Antibody variants against a CFEM domain

How does an antibody grip a helical surface where acidic and basic side chains sit side by side, next to a nonpolar patch? A charge that suits one residue may repel its neighbor, and covering the patch risks burying polar groups without partners. This is the problem posed by our target, a CFEM domain-containing protein from Dothideomycetes fungi.

Target sequence: MKSFAILAVVGVALAQDAGSLPQCGQTCVNNMIAIAQSSFGCSSGDVACYCSNQDFGYGVRDCAREACGSDAVAAQVISYGATYCAGE

Starting antibody Fv: VH: QVQLVQSGAEVKKPGASVKVSCKAFGYTSTRADIHWVRQAPGQGLEWVGWIYPDSGKTNYAQKFQGRVTMTRDTSISTAYMELSRLRSDDTAVYYCARDGLWSPSLEIWGQGTMVTVSS VL: DIQMTQSPSSVSASVGDRVTIACRASESVHIGLNWYQQRPGKAPQLLIYAASNLESGVPSRFSGSGSGTDFTLTINSLQPEDFATYYCQQVSTHPYTFGGGTKLEIK

Predicted complex (target, then binder):
């Protein structure tokens, strides 16, 4: 399973991650990680746990569709999310 | 486990409309998009669009914009595709498909509905 | 619309062979690429999603690779049941266009 980290450069806006994920998508993934930890009972960093609950993926998709301004950008975020959960 | 069952074959004249249904059985989720894909005889696959059953939001390929309408009735786990102003080149098998955990990987497909448009 | 070009359009191979099918996008689709198998008279079935991830229940002799514009489906140790037509589909940008298909015939 391939995982990627969404990481902002220190002191810079949160545009940076594993290369190309838009800011709105980074926000959506991070929000769902927080929900997985608080509501799904997942330990921090437990990607398998996050991905085992279908609401993680659907939450990222729904958030991306609402926050990213276009279906094309949302589709890009969803495709990267598939890699995040691949093999989990 | 999860199955999509589509309505039966239709024969239509040019200019008419057709409405195909796609009913989900087994464990179902209103959060998975339902896509429609068609295949003309002897030809490849062509994406028509999707509907998100939870909200009713749709996205259509521009080729079909203005002629296709996708709807759903979540109380009976059924999605619909209506195609109007039919032409002979709309003759095809029309499939519904449900995306997987990560949209839009089409994991589960209906059996297909043959729509024949002939004068 | 993103055009998806598959090659070859058909291939004939023997049981046990390794077969490679290519799919090229007219612009980057990142990893938003699926592969499907369609047996004659049947609905398509998902094989690979997000370029390289094997769908549950798909034999490990199938694999996908690539990103951006160039993608490959590989079938190792071809079996008689692999006789089918194979389609790629990009899912990066609407409309979610398919490739033209590759018909695999087993000798």
């Amino acid at each position: 399973m391939k995982s990627f980290a969404i990481l902002a450069v220190v002191g810079v806006a949160l545009a940076q991650d594993a290369g190309s994920l838009p800011q709105c998508g980074q926000t959506c993934v991070n929000n769902m990680i927080a929900i997985a930890q608080s509501s799904f009972g997942c330990s921090s960093g437990d990607v398998a746990c996050y991905c085992s609950n279908q609401d993680f993926g659907y939450g990222v998709r729904d958030c991306a569709r609402e926050a990213c301004g276009s279906d094309a950008v949302a589709a890009q975020v969803i495709s990267y999310g598939a890699t995040y959960c691949a093999g989990e | 486990q999860v199955q999509l069952v589509q309505s039966g074959a239709e024969v239509k004249k040019p200019g008419a409309s057709v409405k195909v249904s796609c009913k989900a059985f087994g464990y179902t989720s209103t959060r998975a998009d339902i896509h429609w894909v068609r295949q003309a005889p002897g030809q490849g696959l062509e994406w028509v669009g999707w509907i998100y059953p939870d909200s009713g939001k749709t996205n259509y390929a521009q080729k079909f914009q203005g002629r296709v309408t996708m709807t759903r009735d979540t109380s009976i786990s059924t999605a619909y595709m209506e195609l109007s102003r039919l032409r002979s080149d709309d003759t095809a098998v029309y499939y519904c498909a449900r995306d997987g955990l990560w949209s839009p990987s089409l994991e589960i497909w209906g059996q297909g509905t043959m729509v024949t448009v002939s004068s | 619309d993103i055009q998806m070009t598959q090659s070859p359009s058909s291939v004939s191979a023997s049981v046990g062979d390794r077969v490679t099918i290519a799919c090229r996008a007219s612009e980057s689709v990142h990893i938003g690429l699926n592969w499907y198998q369609q047996r004659p008279g049947k609905a398509p079935q998902l094989l690979i999603y997000a370029a390289s991830n094997l769908e549950s229940g798909v034999p490990s002799r199938f694999s996908g690779s690539g990103s951006g514009t160039d993608f490959t489906l590989t079938i190792n140790s071809l079996q008689p049941e692999d006789f089918a037509t194979y389609y790629c589909q990009q899912v990066s940008t609407h409309p979610y266009t398919f490739g033209g298909g590759t018909k695999l015939e087993i000798k």

The prefixes H: and L: mark heavy and light chain residues, numbered sequentially along each chain; target residues carry no prefix. All structures and outcomes here come from computation, and none from experiment. Each variant is built on the working design, the best so far, and compared with it.

1. Problem: What does L:A50H do in CDR-L2? Solution: It is predicted to be neutral, and is not kept. The histidine rests against target A82, but the model cannot place the starting antibody reliably, so there are no earlier contacts to compare.

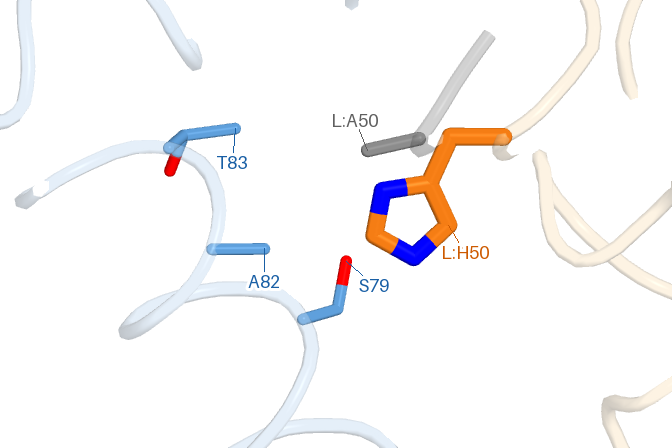
L:A50H near target S79, A82 and T83, with the old side chain gray, the new one orange and target residues blue. Each close-up shows one of several predicted models, with close polar atoms joined by dashes; the text goes by what most predictions agree on, which may be fewer bonds.

2. Problem: How does H:P104Q fare in CDR-H3? Solution: It comes out ahead in the prediction and becomes the working design. Where the pose was uncertain, glutamine now lies against target I78. Proline restricts the backbone, so replacing it may help the loop settle.

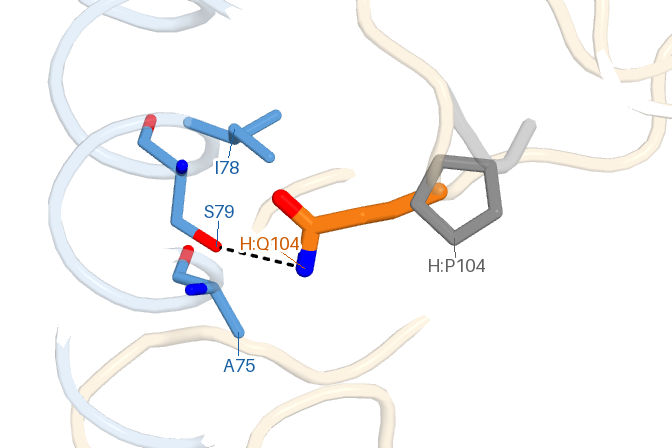
H:P104Q beside target A75, I78 and S79.

3. Problem: What follows from H:R31Y+L:N53M, in CDR-H1 and CDR-L2? Solution: The pair is predicted to be strongly deleterious and is dropped. Beforehand, H:R31 forms salt bridges with target D55 and D62, leans on Y58 and makes a backbone hydrogen bond to R61, despite their like charges; L:N53 touches A86. Afterward, the antibody has no reliable placement. Losing the salt bridges is a plausible cause, but this variant cannot separate the mutations.

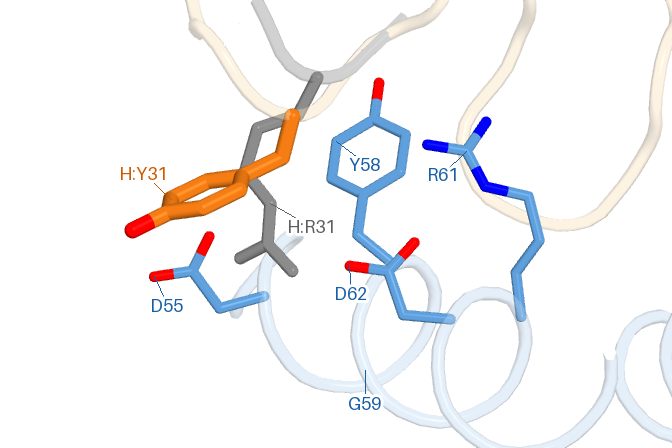
H:R31Y with target D55, Y58, R61 and D62.

4. Problem: What happens with H:L101S in CDR-H3? Solution: This variant is far more likely to bind, by the model, and is carried forward. Leucine presses against target Q54, G57 and Y58. Serine keeps only Y58, which H:A32 now also reaches. Removing nonpolar bulk may let the neighboring loops seat better around that ring.

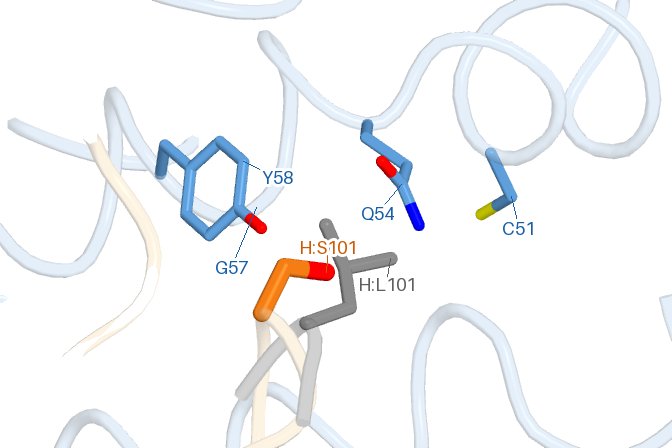
H:L101S near target Q54, G57 and Y58.

5. Problem: What does H:Y52E change in CDR-H2? Solution: The prediction is about level, so the working design stands. Tyrosine touches and hydrogen-bonds to target R61 and D62. Glutamate forms a salt bridge with R61 but sits near the negative D62, while H:Q104 gains a hydrogen bond to R65. The gains may simply offset the repulsion and lost packing.

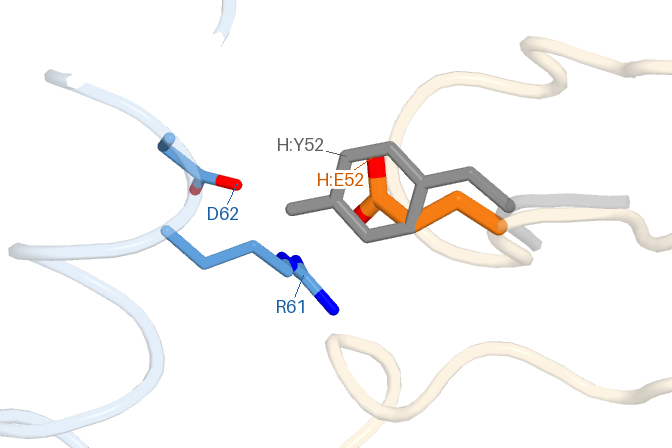
H:Y52E beside target R61 and D62.

6. Problem: Where does H:Q104I in CDR-H3 rank? Solution: It comes out behind in the prediction, and glutamine stays. Isoleucine keeps target I78 and adds A75. Meanwhile R61 changes partners, leaving H:Y52 and moving away from the charge of H:R31, to form a salt bridge with H:D99 and a backbone hydrogen bond with H:G100. These mixed changes do not clearly explain the decline.

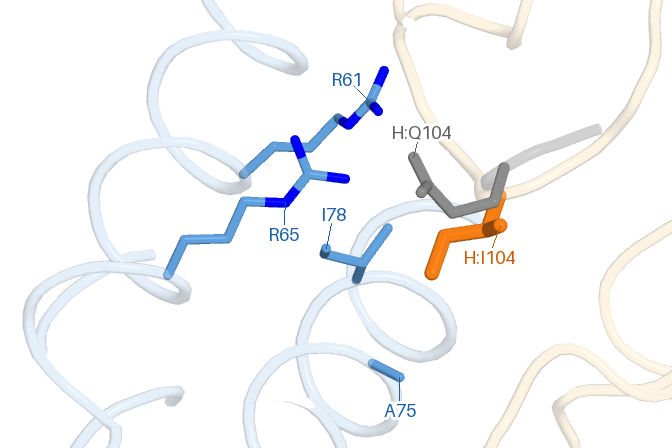
H:Q104I with target R61, R65, A75 and I78.

7. Problem: What is the effect of H:R31L in CDR-H1? Solution: The model makes binding much less likely, so arginine remains. Leucine preserves the contact with target Y58 and the backbone bond to R61, but cannot pair with D55 or D62. H:Y52 also stops packing against R61. Nonpolar contact appears to be a poor substitute for charge here.

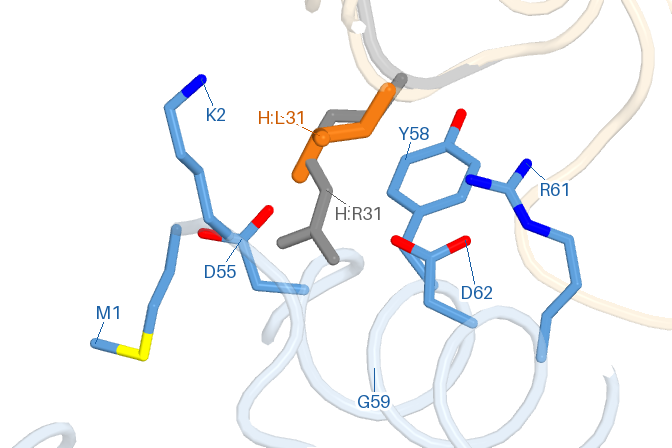
H:R31L among target D55, Y58, R61 and D62.

8. Problem: How does CDR-H1 respond to H:S29W+H:A32F? Solution: The variant falls far behind in the prediction and is set aside. In the working design, H:S29 grazes target Y58 and H:A32 sits against it. With the aromatic replacements, the model finds no dependable pose. Crowding around Y58 is a reasonable guess, though either mutation could be responsible.

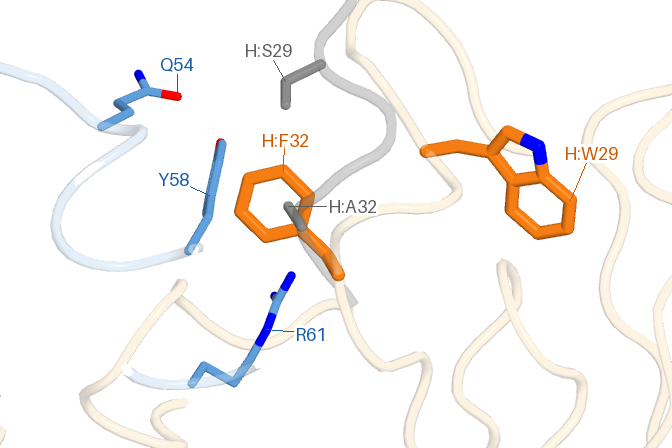
H:S29W+H:A32F near target Q54, Y58 and R61.

9. Problem: And H:S29F, in the same loop? Solution: It is predicted to be deleterious, and serine is retained. The light touch on target Y58 gives way to no consistent contact. H:Y52 also loses its hydrogen bond and packing with D62, and L:H30 its hydrogen bond to Q76. Such distant losses suggest that the ring shifts how the antibody sits.

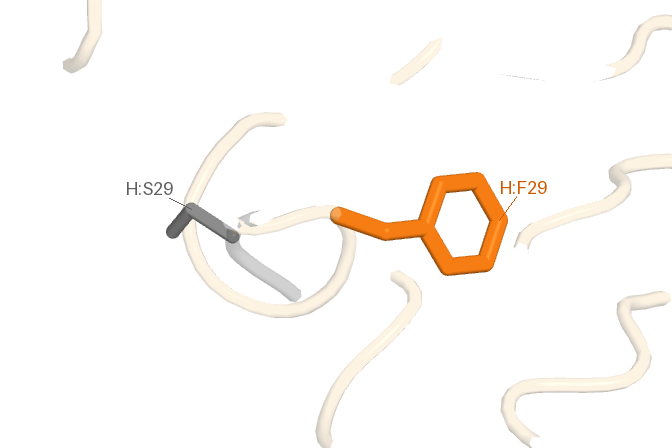
H:S29F, with the old binder laid onto the new pose and no target residue close enough to draw.

10. Problem: What does H:R31K do in CDR-H1? Solution: Lysine is less likely to bind, by the model, and is not adopted. It holds the contact with target Y58 and the backbone bond to R61, yet the salt bridges to D55 and D62 disappear. Positive charge alone seems insufficient: arginine's longer side chain and broad guanidinium tip probably let it span these acids.

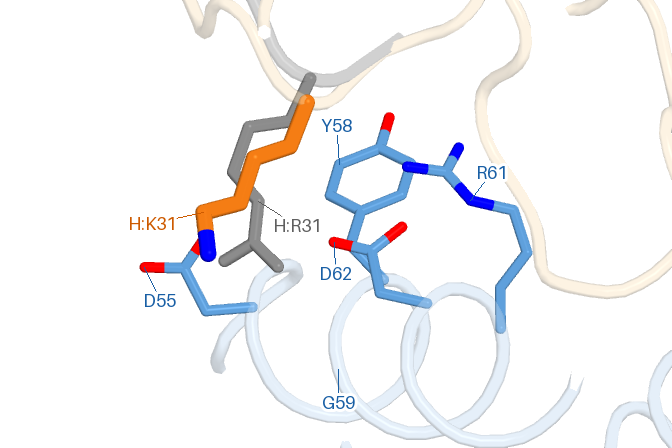
H:R31K beside target D55, Y58, R61 and D62.

11. Problem: How does H:A32I fare, one residue along? Solution: The predicted effect is neutral, leaving the working design unchanged. Isoleucine meets target Y58 as alanine does, and L:H94 gains a hydrogen bond to D71. There seems to be room for a larger aliphatic group, but little reward for filling it.

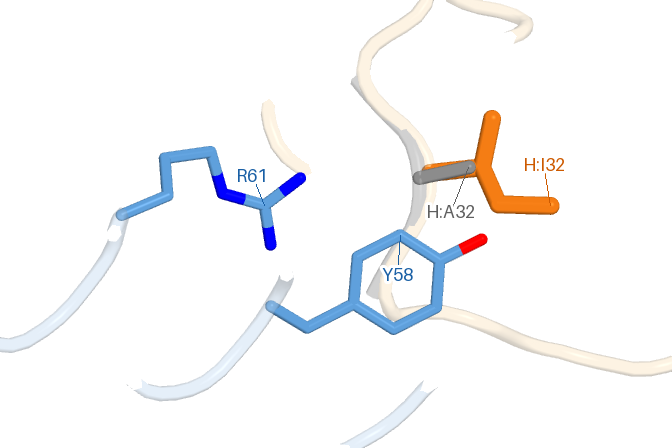
H:A32I with target Y58 and R61.

12. Problem: What comes of H:S29F+H:S101D, in CDR-H1 and CDR-H3? Solution: Together they are predicted to be strongly deleterious, and neither is kept. Phenylalanine again finds no stable partner, while aspartate only brushes target Q54, G57 and Y58, replacing serine's firmer contact with Y58. H:Y52 no longer packs against R61 or D62. H:S29F is unfavorable alone, so it probably explains part of the drop.

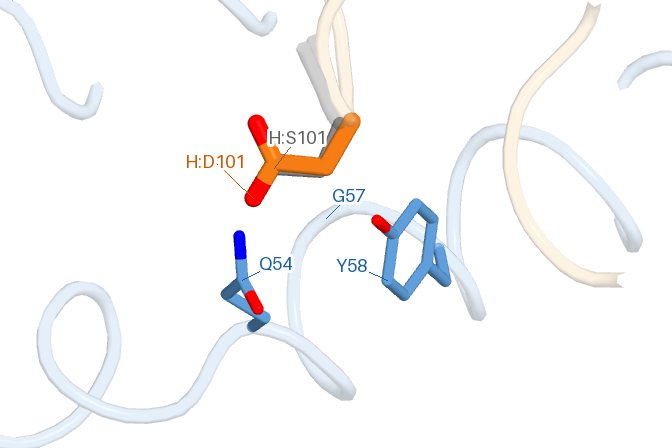
H:S101D near target Q54, G57 and Y58.

13. Problem: Where does H:R31S in CDR-H1 land? Solution: It lands far behind in the prediction and is discarded. Even serine maintains the target Y58 contact and the backbone bond to R61. Missing are the salt bridges to D55 and D62, along with H:Y52 packing on D62. As with leucine and lysine, the unpaired acids look like the main cost.

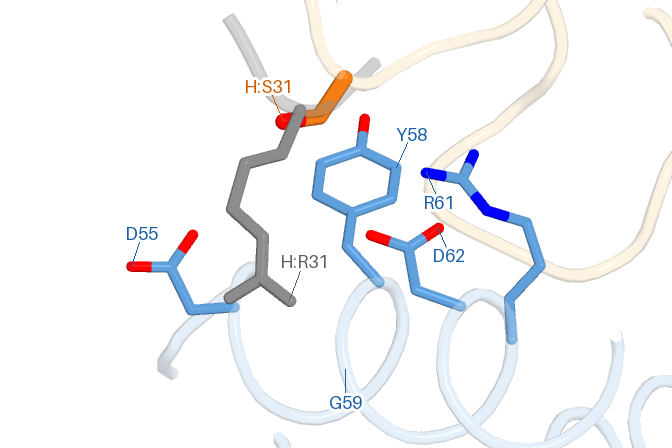
H:R31S among target D55, Y58, R61 and D62.

14. Problem: What about H:A32K+L:S92T, in CDR-H1 and CDR-L3? Solution: By the model, this variant is far less likely to bind, so the working design holds. Lysine keeps the contact with target Y58 and adds a hydrogen bond to it. Threonine, like serine, merely skims D71, A72 and A75, and H:Y52 loses its packing on D62. A positive charge may be awkward near R61, but the contacts do not settle the cause, and neither mutation is isolated.

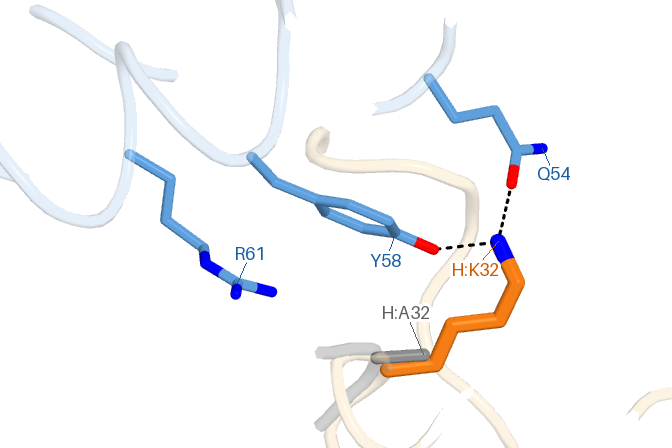
H:A32K beside target Q54, Y58 and R61.

15. Problem: What does H:S101D do by itself in CDR-H3? Solution: It is predicted to be neutral, and serine stays. Aspartate trades packing on target Y58 for glancing contact with Q54 and Y58. This position apparently accepts compact polar residues without needing tight packing. The large drop in variant 12 therefore seems to depend on H:S29F, perhaps aggravated by the combination.

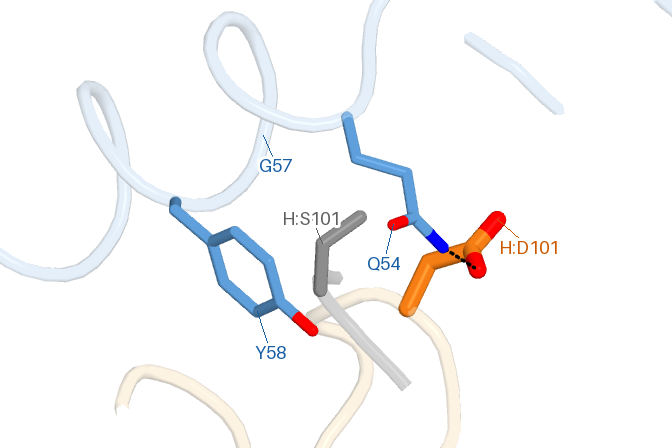
H:S101D with target Q54, G57 and Y58.

16. Problem: How does H:D33E+H:Y52L fare, in CDR-H1 and CDR-H2? Solution: The pair is predicted to be beneficial and joins the working design. Aspartate forms salt bridges with target R61 and R65, whereas glutamate pairs only with R65. Leucine gives up tyrosine's hydrogen bonds and packing with R61 and D62, and just grazes R61. L:H94 gains a hydrogen bond to D71, but it also does so in the neutral variant 11. The contacts leave the improvement unexplained, and neither mutation can take sole credit.

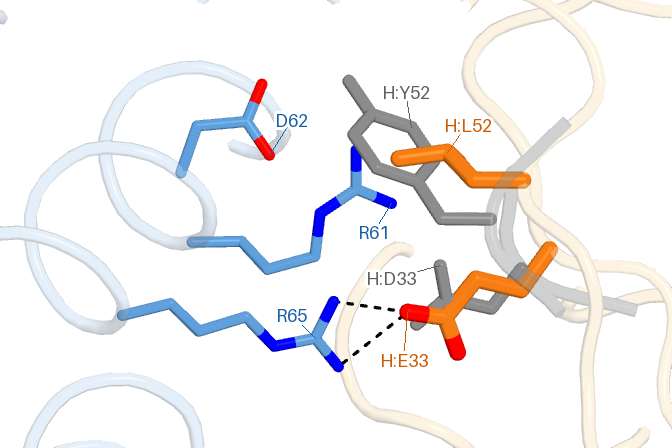
H:D33E+H:Y52L near target R61, D62 and R65.

The best design overall carries H:D33E+H:Y52L+H:L101S+H:P104Q. It comes out far ahead of the start in the prediction, with a confidently modelled interface.

Final sequence: VH: QVQLVQSGAEVKKPGASVKVSCKAFGYTSTRAEIHWVRQAPGQGLEWVGWILPDSGKTNYAQKFQGRVTMTRDTSISTAYMELSRLRSDDTAVYYCARDGSWSQSLEIWGQGTMVTVSS VL: DIQMTQSPSSVSASVGDRVTIACRASESVHIGLNWYQQRPGKAPQLLIYAASNLESGVPSRFSGSGSGTDFTLTINSLQPEDFATYYCQQVSTHPYTFGGGTKLEIK

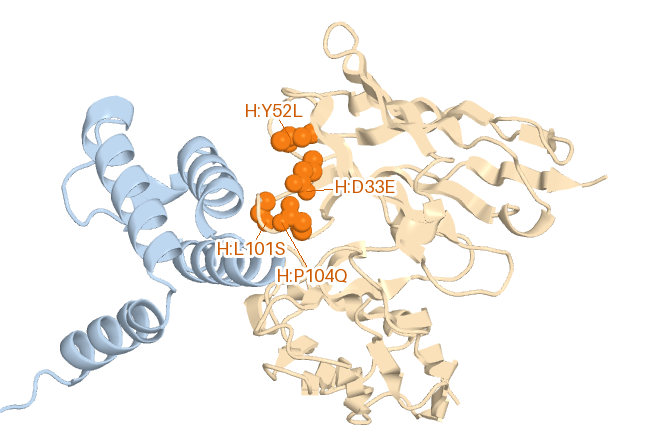
The final complex, with the target pale blue, the binder pale orange and side chains that differ from the start as orange spheres.

So what does this target want? The predictions most clearly favor arginine at H:31, bridging target D55 and D62 while resting on Y58. Around that ring, they favor serine over phenylalanine at H:29, alanine or isoleucine at H:32, and serine or aspartate at H:101. They prefer glutamine to proline or isoleucine at H:104, and favor H:E33, paired with R65, in combination with H:L52.

The rest of the modelled interface rests on residues never varied alone. The large aromatic H:W102 covers target G57, Y58, V60, I78, G81 and A82. L:H30, L:I31 and L:Y49 lie against Q76, S79 and A82, respectively. Polar L:N53 hydrogen-bonds to T83 and touches A86, while L:H94 hydrogen-bonds to D71.

The predictions argue against replacing H:R31, even with lysine, against aromatic bulk at H:29, and against leucine at H:101, where touching more of the target goes with a much poorer result.